Point mutations in a minibinder against a MoaD/ThiS family protein

The target was a MoaD/ThiS family protein from a Deltaproteobacteria bacterium.

Target sequence: MTVKAVLSALQFRKVLPHTERTLEISLPDNSTVKYVVQKLSEKVGIDIEELLKSKKVVIILKNRVLQYEEEADHKLSEGESLIFINPLIGG

Starting binder sequence: MKKYSEEFIYRVAFKLVKYFVDDPEELKKNEDIGIQLINYYYKLVLKYKPEIEKRGMSEEEAVEFLIKIIEENA

Structure prediction before any mutation:
């Protein structure tokens, strides 16, 4: 399956060129959000899970903010987009 | 007399999307991602609309103000 990742948070912008901040990722079927976060972290050299757990970054999925601590095992569907962005309320 | 209409809010939100996403061609290719990003920044602009109005900010001043808030909390 294929999903798209958009790394819009400042933590990515300051260390990655723009060509590396919108990514398509091939994954096994039934891949979870946690698995994608792990594979993205390996690819870009940034500990994204730490950014999510510290609430410095949030994921938008299907036009809502995903609650990572509760939804890390959420199974992704073909063609979904995960948008990594700084939260509306600082921190 | 400044008019802080829905159009003003969308223009500020759109400029924030362009600032934080450096690939506008990718946004055109995936309209769903662009819509989600605009919706997210629209909510941010609405949150700060009272302060934008109180200070009489131009569109450009509002964009710079909100970028600064995001950067300070990153």
């Amino acid at each position: 399956m294929t999903v798209k990742a958009v790394l819009s948070a400042l933590q990515f912008r300051k260390v990655l060129p723009h060509t590396e901040r919108t990514l398509e990722i091939s994954l096994p079927d039934n891949s979870t959000v946690k698995y994608v976060v792990q594979k993205l972290s390996e690819k870009v050299g940034i500990d994204i899970e730490e950014l999510l757990k510290s609430k410095k970054v949030v994921i938008i999925l299907k036009n809502r903010v995903l609650q990572y601590e509760e939804e890390a095992d959420h199974k992704l569907s073909e063609g979904e987009s995960l948008i990594f962005i700084n939260p509306l309320i600082g921190g | 007399m400044k008019k802080y209409s829905e159009e003003f809010i969308y223009r500020v939100a759109f400029k924030l999307v362009k600032y934080f996403v450096d690939d506008p061609e990718e946004l055109k290719k995936n309209e769903d991602i662009g819509i989600q990003l605009i919706n997210y920044y629209y909510k941010l602009v609405l949150k700060y609309k009272p302060e934008i109005e109180k200070r009489g900010m131009s569109e450009e001043e509002a964009v710079e103000f909100l970028i600064k808030i995001i950067e300070e909390n990153a």

All structures described here were computer models, and every binding outcome was predicted from them rather than measured.

Trial 1. The p.Ile70Ala mutation reduced predicted affinity for the target. Ile70, in binder helix 4, had rested against target Asn86, but with alanine the complex could not be modelled reliably. The larger hydrophobic side chain may have supported the interface or the binder's own fold. The starting design remained the incumbent.

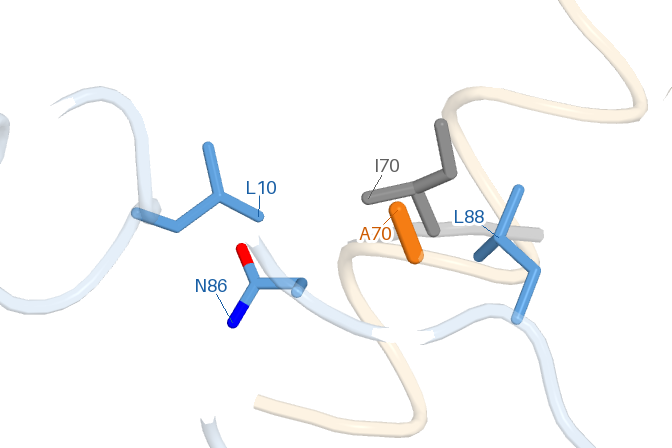
The p.Ile70Ala site, with the old side chain in gray, the new one in orange and target Leu10, Asn86 and Leu88 in blue. Here and below, any dashes link polar atoms that lie close in one sampled model; only those that persist from model to model count as bonds in the text.

Trial 2. Variant p.Ala74Pro gave a predicted affinity loss and was dropped. Ala74, the binder's last residue, had lain against target Leu10. The proline variant yielded no dependable binding geometry, so its contacts could not explain the loss, although proline's constrained backbone may have suited the end of helix 4 poorly.

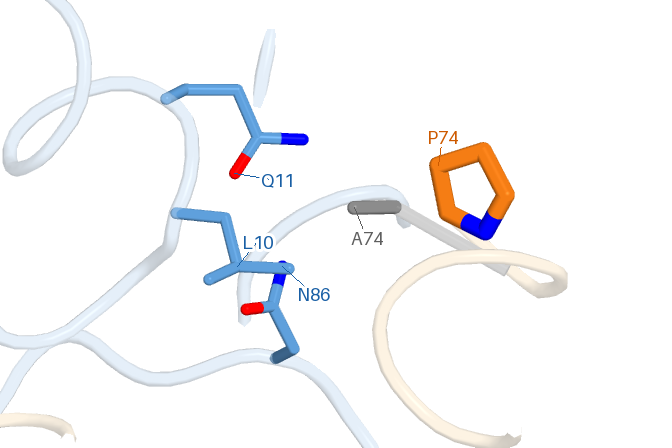
The p.Ala74Pro site with target Leu10, Gln11 and Asn86.

Trial 3. The p.Val21Glu variant was predicted to bind about as well as the incumbent. Binder loop residue Val21 had only grazed target Ser8 and Arg13, whereas glutamate packed against Ser8 and hydrogen-bonded to it. Binder Gln36 gained a hydrogen bond to the target Lys62 backbone, while binder Ile70 left Asn86. Burying a charged group costs hydration, which may have offset the new bonds. The mutation was not kept.

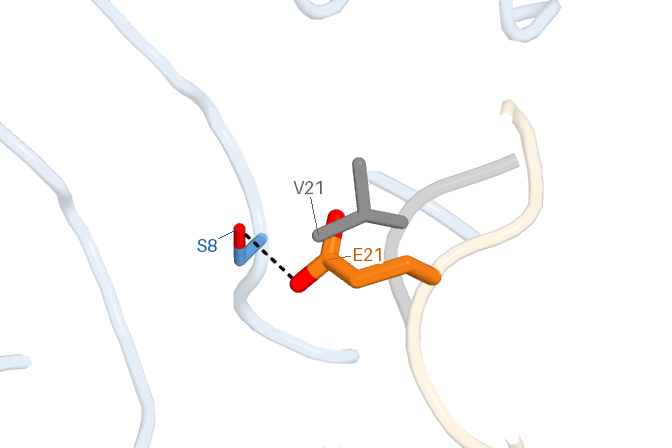
The p.Val21Glu site with target Ser8.

Trial 4. The p.Asp22Trp mutation was neutral for predicted affinity and was not retained. Asp22, in the same binder loop, had formed salt bridges with target Arg13 and Arg21 and packed against His18. Tryptophan gave up the salt bridges and merely brushed His18, suggesting that these charge pairs contributed little net stability.

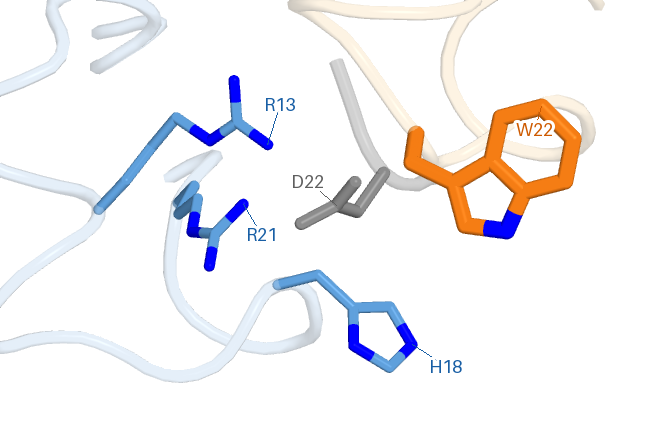
The p.Asp22Trp site with target Arg13, His18 and Arg21.

Trial 5. Variant p.Asp22Gly showed predicted affinity parity, leaving the incumbent unchanged. Glycine made no lasting contact with the target, abandoning Arg13, Arg21 and His18. With both the largest and the smallest residue tolerated, this position appeared peripheral, perhaps because water competes well for charges at an interface's edge.

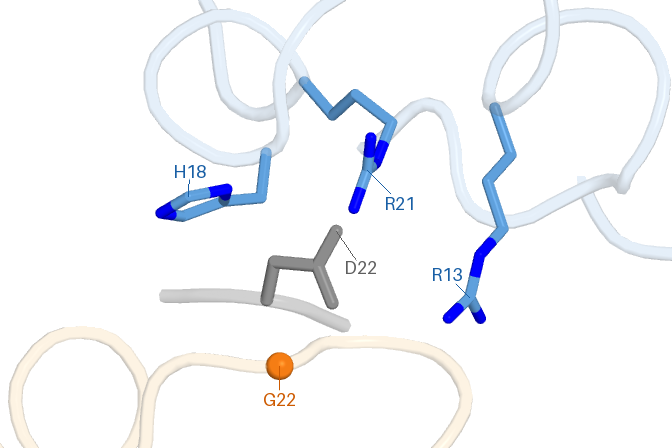
The p.Asp22Gly site with target Arg13, His18 and Arg21.

Trial 6. Set against the incumbent, p.Glu71Lys was an equivalent binder in the predictions and was set aside. Both side chains at this helix 4 position packed against target Leu10, probably through their aliphatic stems, making charge unimportant. Among the accompanying shifts, binder Tyr48 and Ile69 reached target Leu88, while binder Tyr40 traded its Leu88 packing and its hydrogen bond to the Asn86 backbone for contact with Val65.

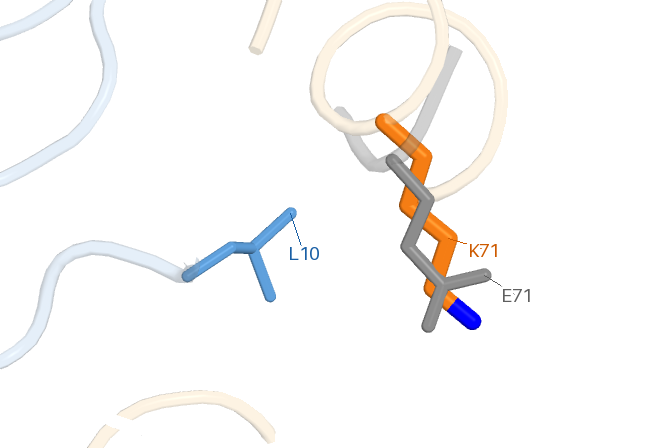
The p.Glu71Lys site with target Leu10.

Trial 7. The p.Ala74Gly mutation lowered predicted affinity and was discarded. It removed the methyl group that had met target Leu10, and no trustworthy arrangement of the complex emerged. Glycine and proline both favor helices less than alanine does, so a disturbed end of helix 4 was a possible, unconfirmed cause of both losses.

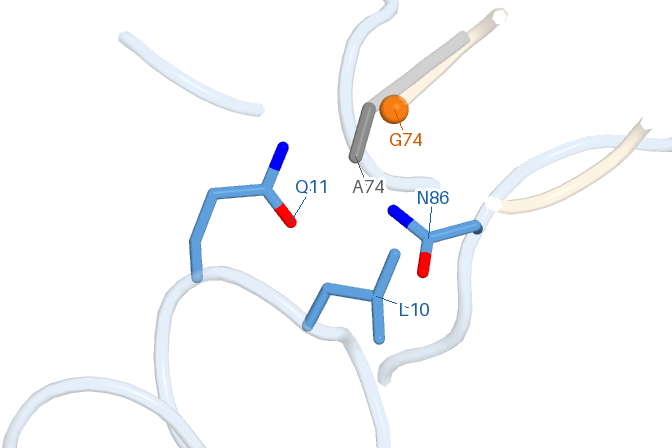
The p.Ala74Gly site with target Leu10, Gln11 and Asn86.

Trial 8. Variant p.Leu44Gly produced a large predicted affinity gain and became the incumbent. Leu44, in binder helix 3, had packed against Leu88 in the target's C-terminal tail, which glycine scarcely touched. Binder Ile70 now met Leu88, Tyr48 reached target Gly90, and Tyr40 met target Val65. Tyr40 lost its Leu88 packing and its hydrogen bond to the Asn86 backbone, and binder Tyr41 left target Ile85. Although glycine usually destabilizes a helix, removing the leucine plausibly made room for the tail to settle between helices 3 and 4.

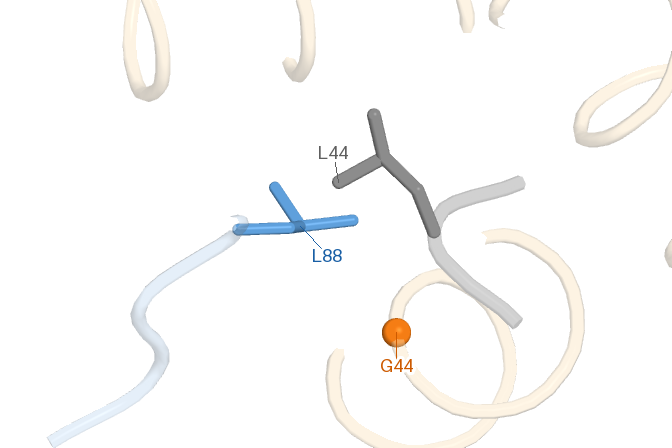
The p.Leu44Gly site with target Leu88.

Trial 9. The p.Gln36Met variant was predicted to be a weaker binder than the incumbent and was rejected. Gln36, in binder helix 3, had packed against target Ile60, Asn63 and Ile83 and hydrogen-bonded to the Asn63 backbone. Methionine preserved the packing but lacked the amide for that bond. Binder Asn39 and Tyr48 also lost hydrogen bonds, to Asn63 and the Gly90 backbone respectively, and binder Ile33 left target Val6. New contacts from binder Tyr41 to Asn86 and Leu88 apparently did not compensate.

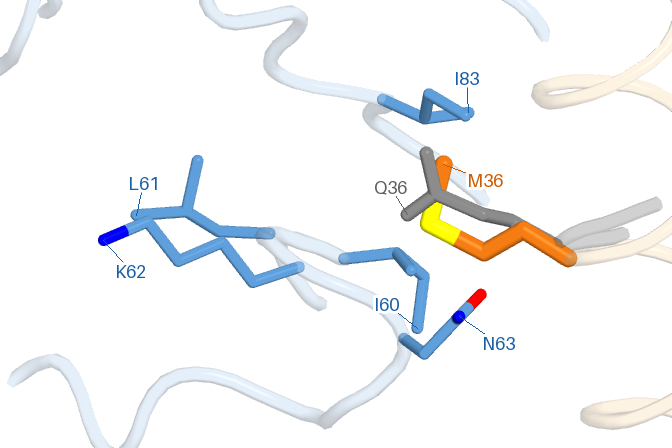
The p.Gln36Met site with target Ile60, Leu61, Lys62, Asn63 and Ile83.

Trial 10. The p.Gln36Phe mutation reduced predicted affinity, and the incumbent stood. The ring kept contact with target Ile60 and Asn63 and reached Arg64 and Val65, but lost Ile83 and the backbone hydrogen bond. Binder Ile33 separated from target Val6, Ser81 and Ile83, while binder Phe20 and Glu26 gained hydrogen bonds to Ser8 and Ser81 respectively, consistent with a shifted binder. Both replacements of Gln36 thus suggested that its polar tip helped hold helix 3 in place.

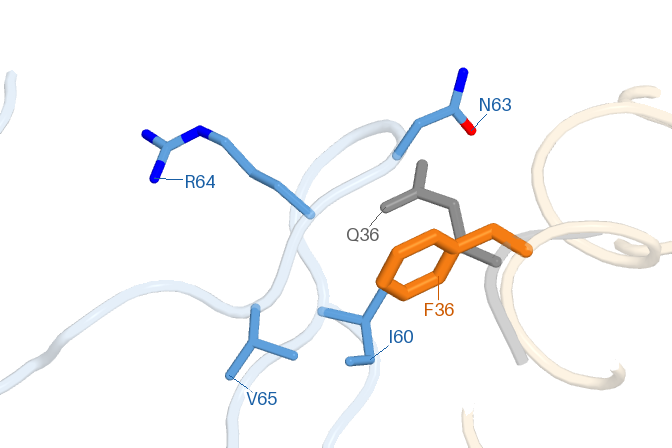
The p.Gln36Phe site, with the old binder laid onto the new pose, and target Ile60, Asn63, Arg64 and Val65.

Trial 11. Variant p.Leu37Met gave a predicted affinity gain and was carried forward with p.Leu44Gly as the incumbent. Leu37, in binder helix 3, had contacted target Ile83, and methionine extended this to Ile85 on the same strand. Binder Tyr41 regained Ile85, packed against Leu88 and hydrogen-bonded to the Asn86 backbone, although Tyr48 lost its Ile89 packing and its bond to the Gly90 backbone. The flexible, unbranched side chain probably fitted this hydrophobic surface better.

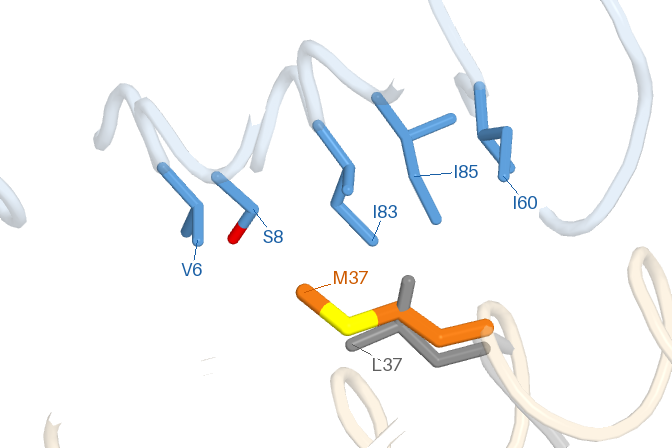
The p.Leu37Met site with target Val6, Ser8, Ile60, Ile83 and Ile85.

Trial 12. The p.Asp22Gly variant, now built on the double mutant, was predicted to be equivalent to the incumbent and was not adopted. Asp22's packing and salt bridges with target Arg13 and Arg21 disappeared, and neighboring binder Asp23 came to lie against target His18. The salt bridges therefore seemed dispensable in this background too.

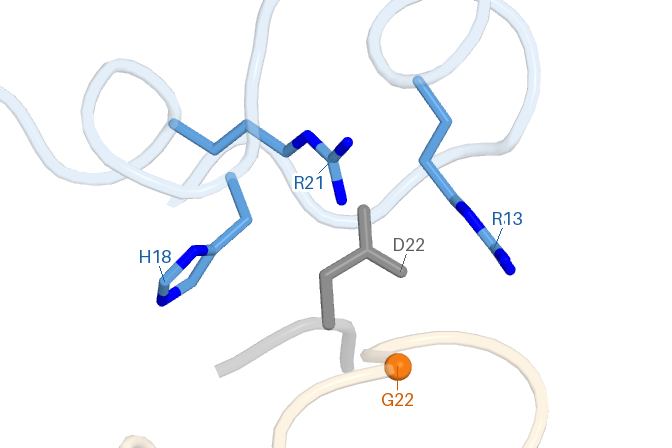
The p.Asp22Gly site with target Arg13, His18 and Arg21.

Trial 13. The p.Tyr40Phe mutation left predicted affinity essentially unchanged and was not kept. Tyr40, in binder helix 3, had packed against target Ile60, Val65 and Pro87 and hydrogen-bonded to the Leu88 backbone. Phenylalanine lost that bond but retained the packing and added Val58, Ile85 and Asn86, while binder Ile69 met Leu88. Broader ring contact may have balanced the missing hydroxyl.

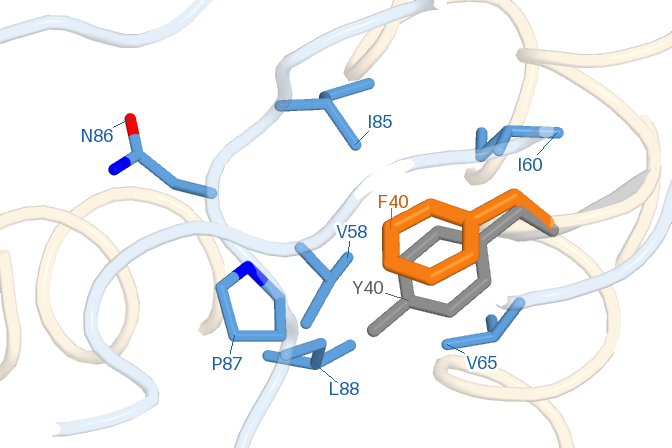
The p.Tyr40Phe site with target Val58, Ile60, Val65, Ile85, Asn86, Pro87 and Leu88.

Trial 14. Variant p.Ile70Phe resulted in a predicted affinity loss and was dropped. Like isoleucine, phenylalanine packed against target Asn86 and Leu88. Binder Tyr19 even gained contact with target Leu10, and Phe20 with Ser8 and Asn86, so the contacts did not account for the loss. Together with the alanine result in the starting design, this suggested that position 70 was sensitive to size and shape.

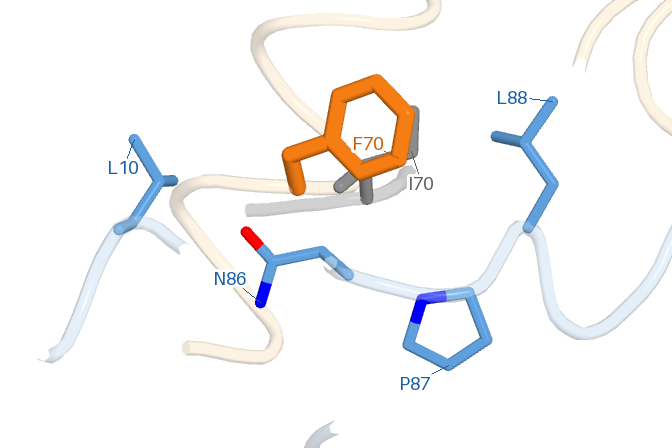
The p.Ile70Phe site with target Leu10, Asn86, Pro87 and Leu88.

Trial 15. The p.Glu26Asn variant matched the incumbent in predicted binding and was not retained. Glu26, in binder helix 2, had formed a salt bridge with target Lys4 in the starting design, but in the incumbent it only skimmed Thr22. Asparagine did likewise, and binder Asp23 gained contact with target His18. The charge apparently had little left to contribute.

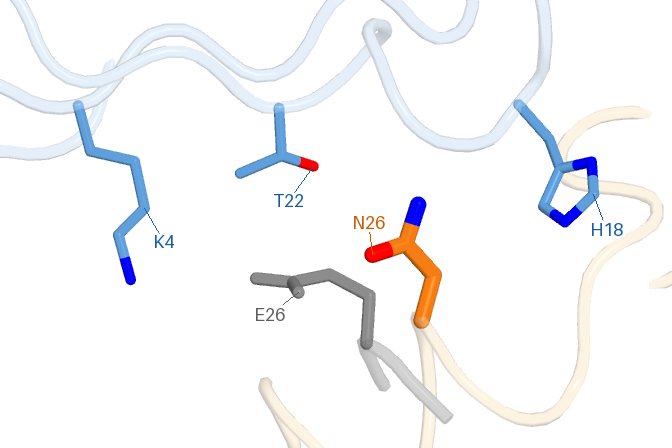
The p.Glu26Asn site with target Lys4, His18 and Thr22.

Trial 16. The p.Ala74Val mutation was neutral with respect to predicted affinity and was not adopted. In the incumbent, Ala74 made only glancing contact with target Leu10, Gln11, Lys56 and Asn86. Valine packed against Leu10 and Gln11, and binder Asn73 gained a hydrogen bond to the target Lys55 backbone. Extra contact at a mobile chain end may have been worth little. Because the background differed, valine's tolerance could not be compared directly with the proline and glycine losses.

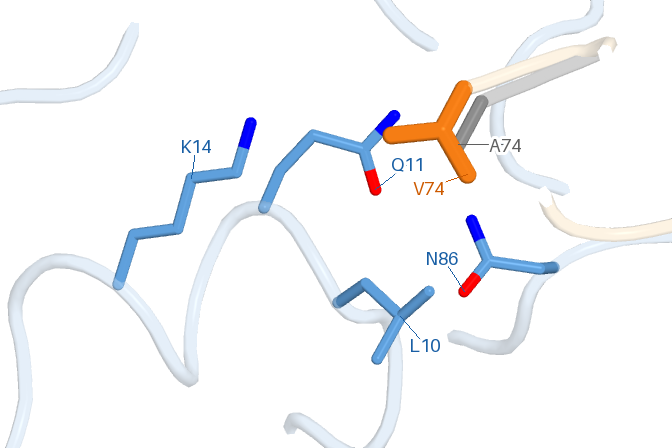
The p.Ala74Val site with target Leu10, Gln11, Lys14 and Asn86.

The best design overall was p.Leu37Met + p.Leu44Gly, which had a confidently modelled interface and was predicted to bind far better than the starting design.

Final binder sequence: MKKYSEEFIYRVAFKLVKYFVDDPEELKKNEDIGIQMINYYYKGVLKYKPEIEKRGMSEEEAVEFLIKIIEENA

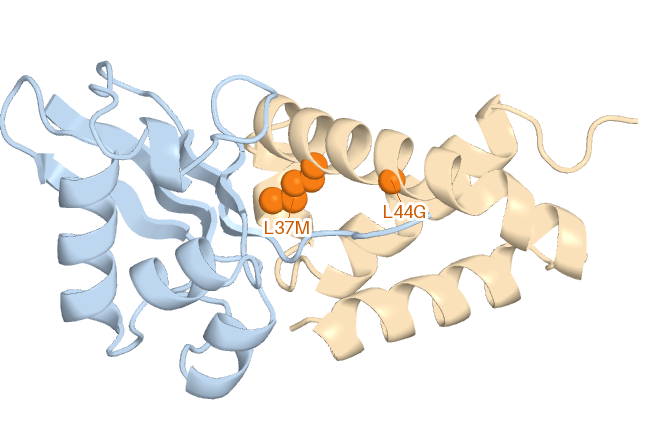
The whole final complex, with the target in pale blue, the binder in pale orange and the positions that differ from the start as orange spheres.

The predictions favored a binder whose helix 3 covered the target's hydrophobic strands and left room for its tail. Binder Ile33 met target Val6 and Ile83, flexible Met37 spanned Ile83 and Ile85, and an aromatic ring at position 40, either tyrosine or phenylalanine, lay on Ile60, Val65 and Pro87. Position 36 favored glutamine, which combined packing with a hydrogen bond to the Asn63 backbone, supported by binder Asn39. Along the tail, glycine at binder position 44 was much preferred to leucine, with binder Tyr41, Tyr48, Leu66 and Ile70 surrounding target Leu88 and both tyrosines bonding to the tail's backbone. Binder Phe20 covered target Leu10, and the Tyr19 backbone bonded to Arg13. Of these contact residues, Tyr19, Phe20, Ile33, Asn39, Tyr41, Tyr48 and Leu66 were never varied.

The predictions gave little reward for changing charge at binder positions 21, 22, 26 and 71. They argued against methionine or phenylalanine at 36, leucine at 44, alanine or phenylalanine at 70 and, at least in the starting design, proline or glycine at 74.